# Mutating a minibinder against a bacterial DUF4440 protein

The target is a bacterial DUF4440 domain-containing protein.

Target sequence: MKNKILFFLLFWLLLGNAFAQKAKTDTAGTAAILQVLNKQVQAWNQGDITSFMAGYWNSPDLVFVSGTTSTKGWQPTLERYQKTYSSRAKMGTLKFSNLQVSALAKDSAIVLGNWALTRANDHPHGEFTLKFRKFKNGWQIVRDQTTQY

Starting minibinder: MSKKEKALKEKREAAMEKAIEMIKRLKKEGDANEEAVDEVRAALQDYGVLDNALEDIFEAADEDDAVSPDNLLSVVLDLIEMRLEQRRKQ

In silico complex, binder last:
């Protein structure tokens, strides 16, 4: 009787190991996505909007929404960032917080989070929803919905 | 805050709580399928809490056939919970 219970627990442990391996793969995808966002923050805080844009899918199909204004395409989105943040003072120091990465599928994920800029006279902040897709060369943002509070 | 603004805030928060309870029930009961997604989307619109970010999440799922209904509803739940918490801190 005790030996049969041990067999069932061992069987569950073997299934758990297979599930743990799948979750480990999903965790690696999460880490890669978070690294993209970390590189974006580093680039922004160095005043380098072009390197910040490397986190975005370089495609005419990229969707960026901030407030009520939608911008389609990587190049127009870069230009929108450059116009909005036209000086180091306006860029401030960027921080992301409350990041939650949720897999939608094997090669797509949603990231929820908050952004904040520390500047001399104000602290703009808000939230974002990002859709990530995994391409041959890594994870990239294909849709960004950003809201300022 | 005006009396009207306070009442609207409380109505919005109650709507968010109602949406959270609906999603948690569907997931707990194992009913997180495509019909549940449609029901939740319609309910969020009816409650007046379907904003642009939530629309984007549903649109992302529409564009990707590999998106599971259960994962979609988990993302929607996380967003509404985060927003409700933020509104209560203000």
């Amino acid at each position: 009787m005790k030996n049969k219970i041990l067999f069932f627990l061992l069987f569950w442990l073997l299934l758990g190991n297979a599930f743990a391996q799948k979750a480990k793969t999903d965790t690696a995808g999460t880490a890669a996505i978070l690294q993209v966002l970390n590189k974006q923050v580093q680039a922004w805080n160095q005043g380098d909007i072009t390197s910040f844009m490397a986190g975005y899918w370089n495609s005419p199909d990229l969707v960026f929404v901030s407030g009520t204004t939608s911008t389609k395409g990587w190049q127009p989105t870069l230009e929108r960032y450059q116009k909005t943040y036209s000086s180091r003072a306006k860029m401030g120091t960027l921080k992301f917080s409350n990041l939650q990465v949720s897999a939608l599928a094997k090669d797509s994920a949603i990231v929820l989070g908050n952004w904040a800029l520390t500047r001399a006279n104000d602290h703009p902040h808000g939230e974002f929803t990002l859709k990530f897709r995994k391409f041959k060369n890594g994870w990239q943002i294909v849709r960004d919905q950003t809201t300022q509070y | 805050m005006s009396k009207k603004e306070k009442a609207l805030k409380e109505k919005r928060e109650a709507a968010m709580e109602k949406a959270i309870e609906m999603i948690k029930r569907l997931k707990k009961e194992g009913d997180a399928n495509e019909e549940a997604v449609d029901e939740v989307r319609a309910a969020l619109q009816d409650y007046g809490v379907l904003d642009n970010a939530l629309e984007d999440i549903f649109e992302a799922a529409d564009e990707d056939d590999a998106v599971s209904p259960d994962n979609l509803l988990s993302v929607v739940l996380d967003l509404i919970e985060m927003r409700l918490e933020q509104r209560r801190k203000q």

Every structure and outcome here is a computer prediction, and none has been measured in the lab.

Round 1. The binder takes two mutations, aspartate 56 to asparagine and valine 75 to threonine. Asp56 rests against the target's Arg143, and Val75 against its Ile110. The variant scores level with the starting design, which stays. Asn56 adds a hydrogen bond to Arg143 and Thr75 still meets Ile110, perhaps because both keep roughly their predecessors' shapes.

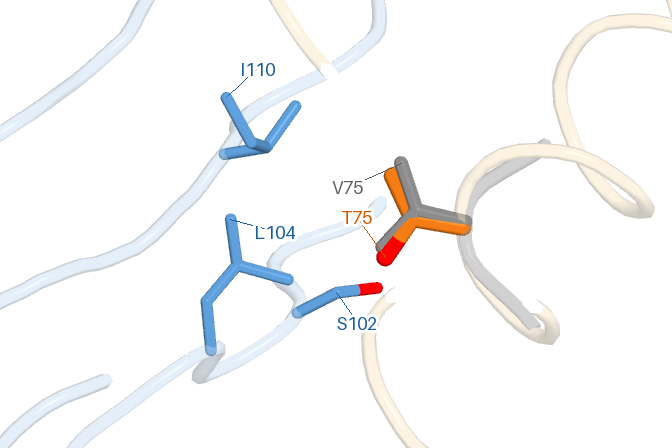
Valine 75 to threonine, with the old side chain in gray, the new one in orange, and the target's Ser102, Leu104 and Ile110 in blue. These views use one predicted model apiece and draw its polar contacts as dashes; a bond that most other predictions lack is treated as absent in the text.

Round 2. The mutations are glutamate 13 to methionine, away from the interface, and asparagine 52 to glutamate, where the binder grazes the target's Gly67 and Gln145. The pair is predicted to be tolerated, without gain, and is not kept. Met13 stays clear of the target, while Glu52 hydrogen-bonds to Gln145. An added bond evidently does not guarantee an improvement.

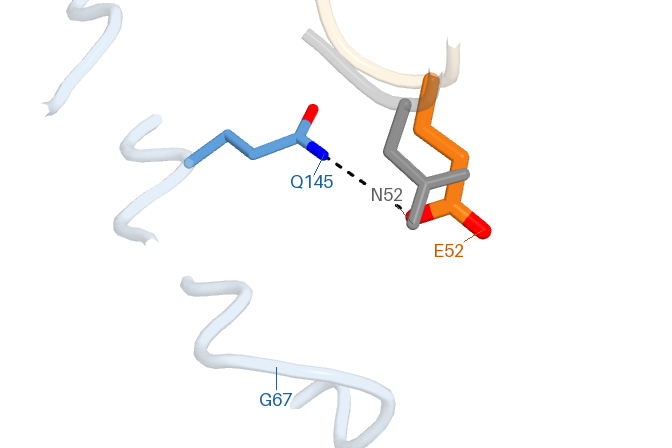
Asparagine 52 to glutamate, with the target's Gly67 and Gln145.

Round 3. Changing leucine 72 to phenylalanine enlarges a binder residue that only brushes the target's Leu104. This is expected to hurt, and the leucine stays. The variant cannot be placed reliably on the target, so there are no contacts to explain the result.

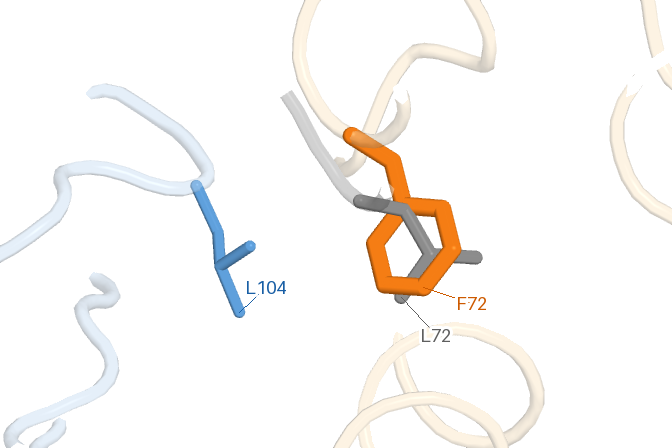
Leucine 72 to phenylalanine, beside the target's Leu104.

Round 4. A single mutation, aspartate 56 to serine, replaces the side chain lying against the target's Arg143. It scores above the starting design and becomes the best design so far. Ser56 hydrogen-bonds to Arg143 and nestles against the target's Thr129 and Gln145, while the binder's Asp64 gains salt bridges to target residues Lys131 and Arg133. Asparagine also removes the charge and bonds to Arg143, without a gain in round 1, so serine's smaller size may be what counts.

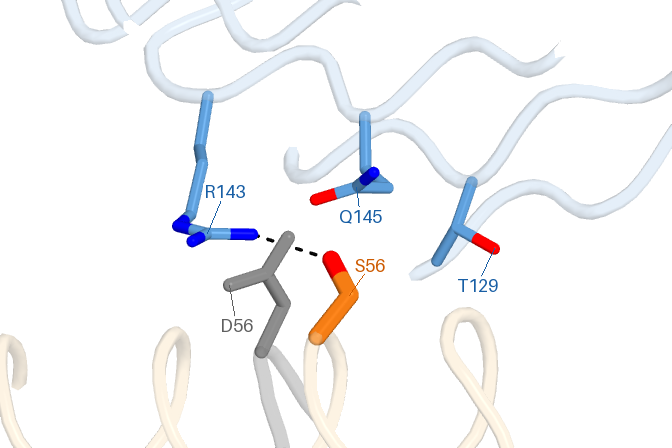
Aspartate 56 to serine, with the target's Thr129, Arg143 and Gln145.

Round 5. Two mutations fall in a binder loop: aspartate 64 to tyrosine and valine 67 to isoleucine. Asp64 hydrogen-bonds to the target's Ser108 and pairs with its Lys131 and Arg133, while Val67 leans on its Leu104. The variant scores far below the best design so far and is dropped. No dependable binding arrangement emerges. Losing the aspartate's charge is a plausible cause, though either mutation could be responsible.

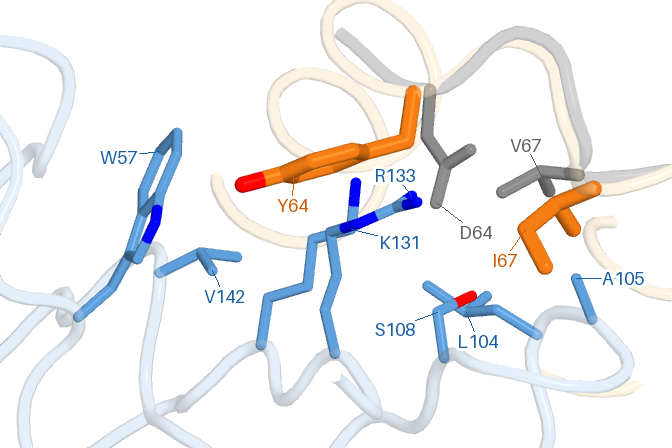
Aspartate 64 to tyrosine and valine 67 to isoleucine, overlaid on the earlier design's pose near the target's Leu104, Ser108, Lys131 and Arg133.

Round 6. Next come asparagine 52 to aspartate, in the binder's third helix, and methionine 82 to phenylalanine, in its fourth. Asn52 skims the target's Gln145 and Thr147, and Met82 sits against its Gln100. The combination is predicted to be strongly advantageous, and both mutations are carried forward. Phe82 lies across the target's Leu112, Gly113 and Glu127, while Asp52 makes only glancing contacts. Glycine has no side chain, so it may leave room for a flat ring to settle on the strands, although this round cannot divide the credit.

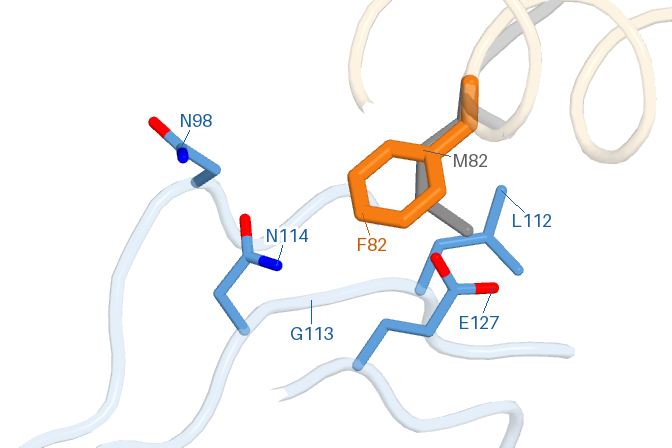
Methionine 82 to phenylalanine near the target's Leu112, Gly113 and Glu127, with the old binder overlaid on the new pose.

Round 7. Mutating asparagine 71 to arginine lengthens a residue in light contact with the target's Ala103 and Leu104. The result scores about the same as the best design so far, so Asn71 remains. Arg71 presses more fully against those residues, but the binder's Arg83 loses its salt bridge to the target's Glu127. Gains and losses may cancel.

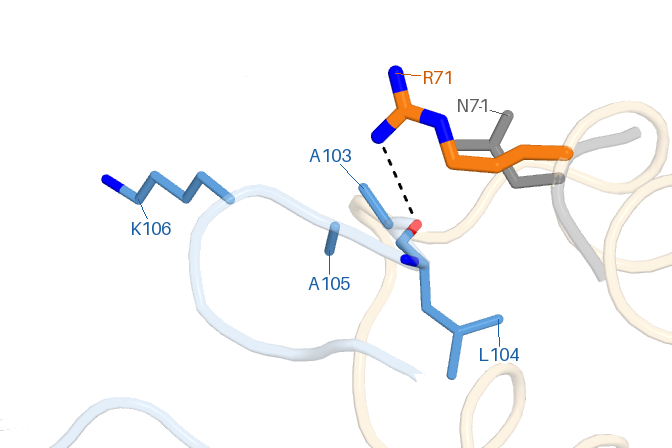
Asparagine 71 to arginine, with the target's Ala103, Leu104, Ala105 and Lys106.

Round 8. The mutation is phenylalanine 82 to glutamine, replacing the ring on the target's Leu112, Gly113 and Glu127. It is predicted to be severely damaging and is discarded. Gln82 hydrogen-bonds to the target's Gln100 instead, and the binder shifts. Since Asp52 is still present, this isolates the importance of Phe82, whose ring probably holds the binder in position.

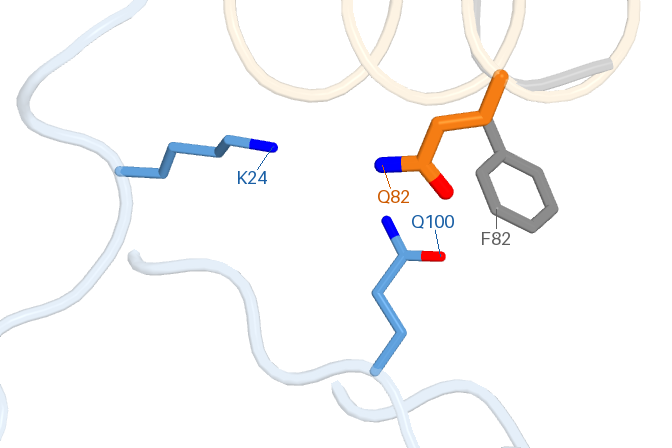
Phenylalanine 82 to glutamine near the target's Lys24 and Gln100, with the old binder overlaid on the new pose.

Round 9. Switching glutamate 63 to lysine reverses the charge of a binder residue that forms a salt bridge with the target's Lys131. The reversal is predicted to be tolerated, though it brings no gain and is not adopted. Lys63 has no lasting contact with the target, suggesting that the original salt bridge contributes little.

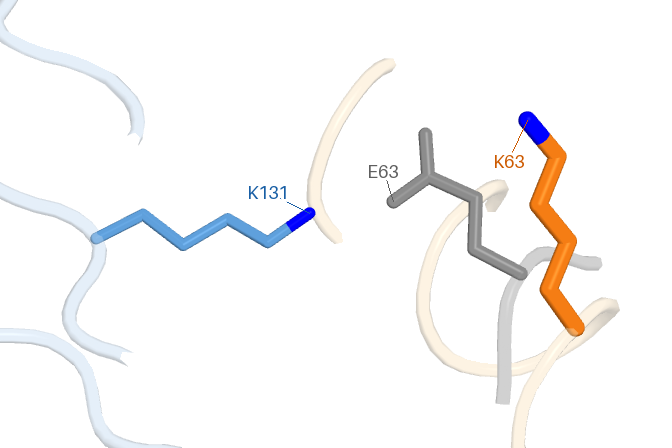
Glutamate 63 to lysine, with the target's Lys131.

Round 10. In the third helix, isoleucine 57 to aspartate alters a side chain resting on the target's Ile110. The variant scores below the best design so far and is set aside. Asp57 still meets Ile110, but now brings a charge to a hydrophobic surface. The likely cost is shedding water from the carboxylate with little in return.

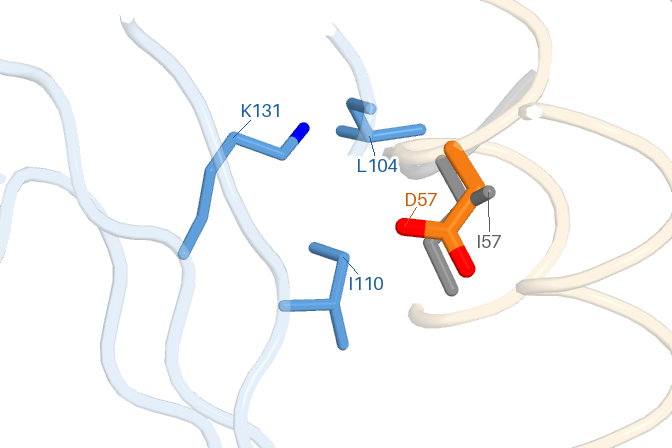
Isoleucine 57 to aspartate, with the target's Leu104, Ile110 and Lys131.

Round 11. With phenylalanine 82 to alanine, a methyl group replaces the side chain covering the target's Leu112, Gly113 and Glu127. This is expected to hurt greatly, so Phe82 stays. Ala82 only grazes the target's Gln100, and the binder moves again. Being nonpolar seems insufficient without the size to cover the patch.

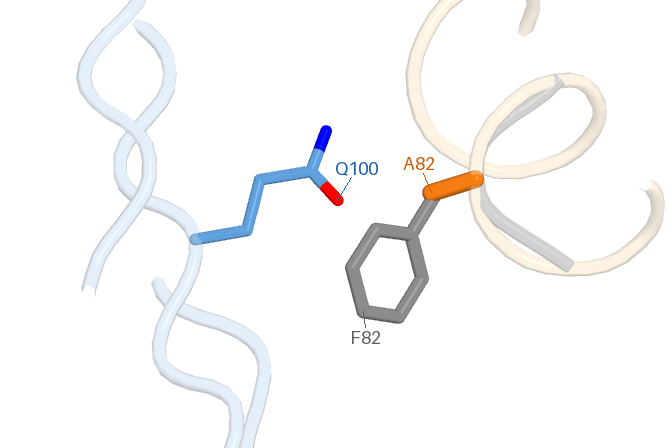
Phenylalanine 82 to alanine near the target's Gln100, with the old binder overlaid on the new pose.

Round 12. This round combines leucine 72 to tyrosine with phenylalanine 82 to asparagine. Leu72 brushes the target's Leu104, and Phe82 covers the patch around its Gly113. Together they are predicted to be damaging, and neither is kept. Tyr72 settles against Leu104, while Asn82 hydrogen-bonds to the target's Gln100 in a shifted complex. Loss of the ring at 82 probably contributes, though round 3 also argues against an aromatic at 72.

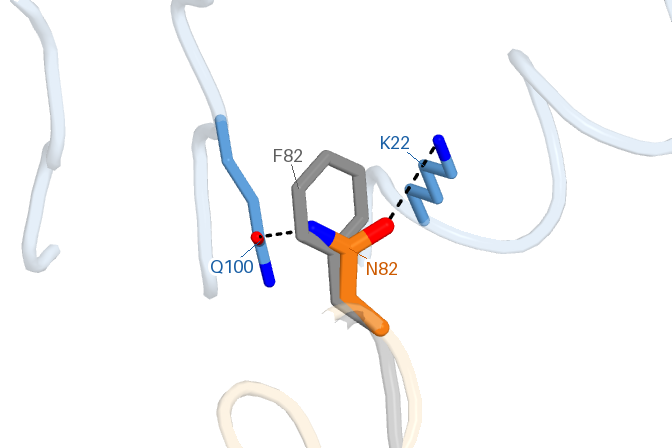
Phenylalanine 82 to asparagine near the target's Lys22 and Gln100, with the old binder overlaid on the new pose.

Round 13. The mutations are aspartate 52 to serine and phenylalanine 82 to isoleucine. Asp52 lightly touches the target's Arg143 and Gln145, and Phe82 spans its Leu112, Gly113 and Glu127. Scoring far below the best design so far, the pair is dropped. Ser52 stays marginal, the binder shifts, and Ile82 just reaches the target's Gln100 and Leu112. A branched hydrophobic group appears to be a poor substitute for the ring.

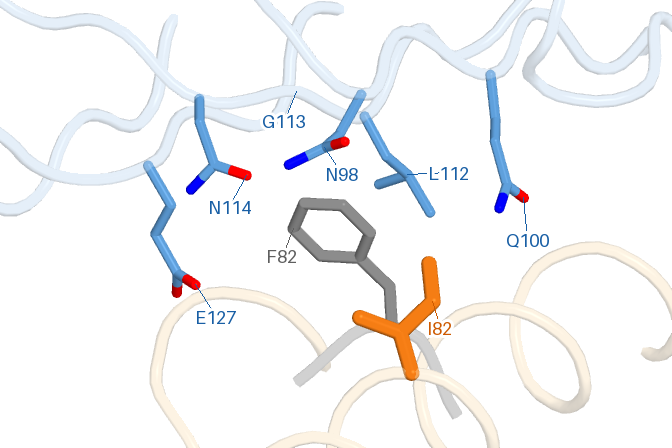
Phenylalanine 82 to isoleucine, with the target's Gln100, Leu112, Gly113 and Glu127.

Round 14. The fourth helix receives aspartate 78 to proline and phenylalanine 82 to methionine. Asp78 hydrogen-bonds to the target's Ser102, and Phe82 lies over its Gly113 patch. The variant scores below the best design so far and is not retained. Pro78 makes no stable target contact, and Met82 skims the target's Gln100 as the binder shifts. The missing ring may explain this, as may proline's tendency to disrupt helices.

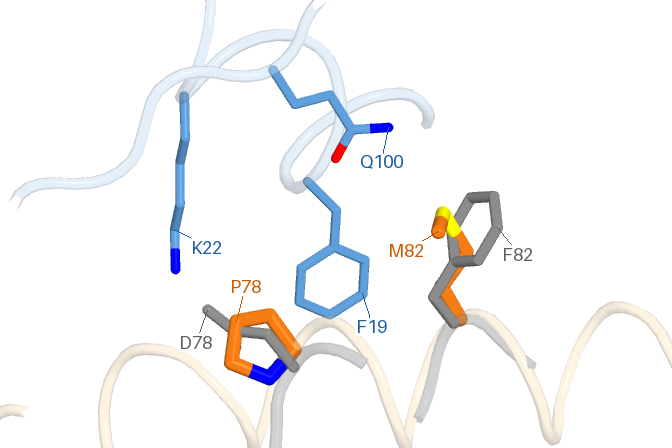
Phenylalanine 82 to methionine and aspartate 78 to proline near the target's Phe19, Lys22 and Gln100, with the old binder overlaid on the new pose.

Round 15. Serine 68 to aspartate is paired with arginine 83 to tyrosine. Ser68, in a binder loop, grazes the target's Leu104, while Arg83 forms a salt bridge with its Glu127. These mutations are expected to hurt and are left behind. Asp68 has no persistent target contact, and Tyr83 only brushes the target's Glu127 and Thr129. The lost salt bridge may contribute, but it also disappears in round 7 without a net penalty.

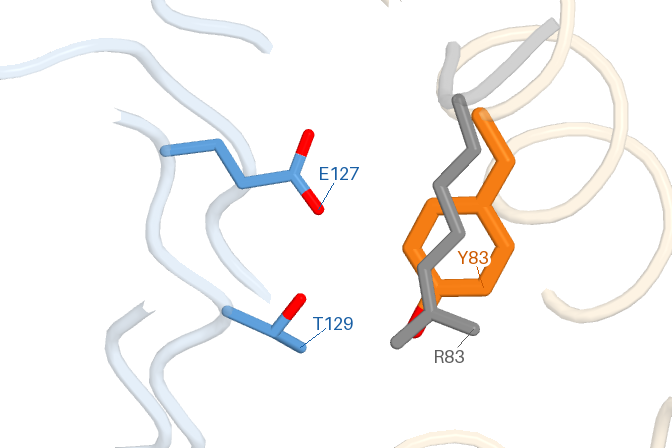
Arginine 83 to tyrosine, with the target's Glu127 and Thr129.

Round 16. Two side chains grow slightly, through valine 75 to isoleucine and phenylalanine 82 to tyrosine. Val75 sits against the target's Leu104 and Ile110, and Phe82 against its Gly113 patch. The pair is predicted to be highly damaging and is discarded. In the shifted complex, Ile75 meets the target's Ser102 and Leu104, and Tyr82 only skims its Asn98 and Gln100. The patch may not accommodate a hydroxyl, or extra bulk at 75 may displace the helix.

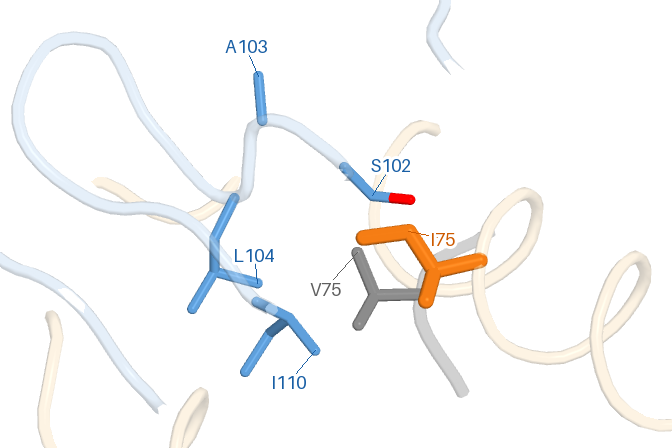
Valine 75 to isoleucine, with the target's Ser102, Ala103, Leu104 and Ile110.

Round 17. Here the mutations are alanine 53 to glutamine and lysine 89 to serine. Ala53 fits against the target's Thr129 and Gln145, while Lys89 hardly reaches its Asn98. The variant scores far below the best design so far, which stands. Ser89 is out of steady contact, and Gln53 hydrogen-bonds to the target's Thr129, Gln145 and Thr147. Despite those bonds, the longer side chain may crowd a tight spot, and the binder's Phe82 loses touch with the target's Glu127.

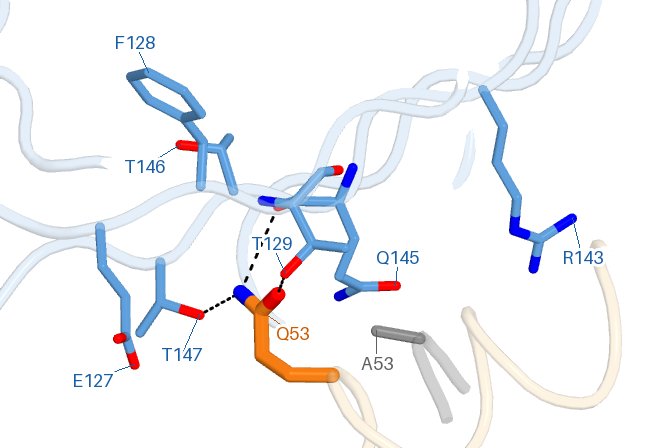
Alanine 53 to glutamine, with the target's Thr129, Gln145 and Thr147.

Round 18. Valine 75 to alanine and aspartate 78 to alanine shorten two side chains on the fourth helix. Val75 contacts the target's Leu104 and Ile110, and Asp78 hydrogen-bonds to its Ser102. The pair is expected to help, and the variant becomes the best design so far. Ala75 still rests on Ile110, while Ala78 lightly touches the target's Gln100, Ser102 and Leu112. Alanine may stabilize the helix or let it lie more comfortably on the strands, but neither mutation is tested alone.

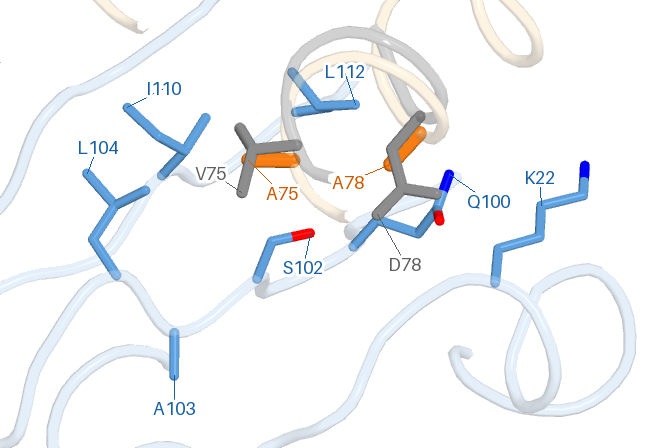
Valine 75 to alanine and aspartate 78 to alanine, with the target's Gln100, Ser102, Leu104, Ile110 and Leu112.

Round 19. Glutamate 35 to lysine reverses a charge on the binder's second helix, at a position with no regular target contact. It scores on a par with the best design so far and is not kept. Lys35 also stays off the target, which probably explains the lack of effect.

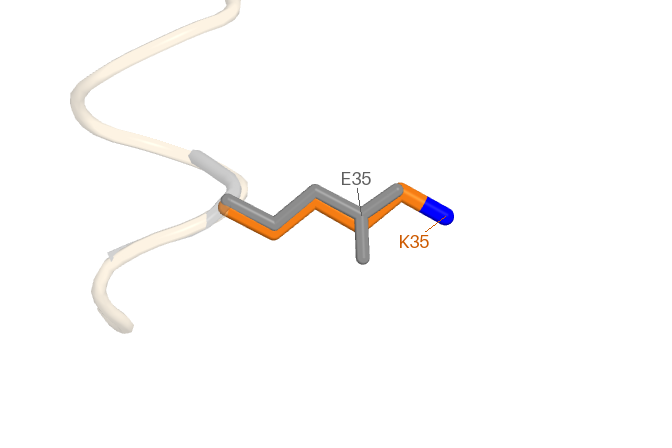
Glutamate 35 to lysine, with no target residue near enough to draw.

The overall best design comes from round 18 and scores far above the start, with a confidently predicted interface. It carries asparagine 52 to aspartate, aspartate 56 to serine, valine 75 to alanine, aspartate 78 to alanine and methionine 82 to phenylalanine.

Final sequence: MSKKEKALKEKREAAMEKAIEMIKRLKKEGDANEEAVDEVRAALQDYGVLDDALESIFEAADEDDAVSPDNLLSAVLALIEFRLEQRRKQ

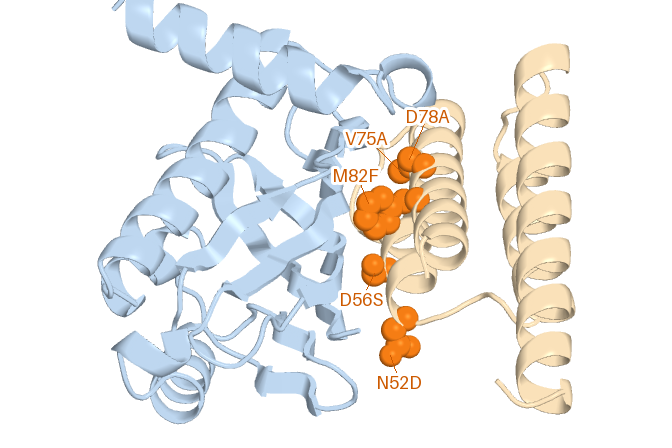
The final complex, with the target in pale blue, the binder in pale orange and the mutated side chains as orange spheres.

The predictions favor a binder whose third and fourth helices lie closely against the target's strands. The clearest preference is for phenylalanine at binder position 82, over the target's Leu112, Gly113 and Glu127. Every variant that replaces it shifts and scores below its parent, although only glutamine and alanine are tested alone.

Elsewhere along these helices, small side chains are favored: serine at 56 beside the target's Arg143 and, on the evidence of paired mutations, alanine at 53, 75 and 78. Position 57 is best left hydrophobic against the target's Ile110. The best design also keeps Val67 on the target's Leu104, Leu79 on its Leu112 and Arg83 paired with its Glu127, whereas the salt bridge from the binder's Glu63 appears dispensable.

The predictions discourage aspartate at binder position 57, aromatics at 72, and enlarging loop residues 64 and 67 together. They also give little reason to chase extra hydrogen bonds at the expense of fit, since shape seems to matter more on this surface.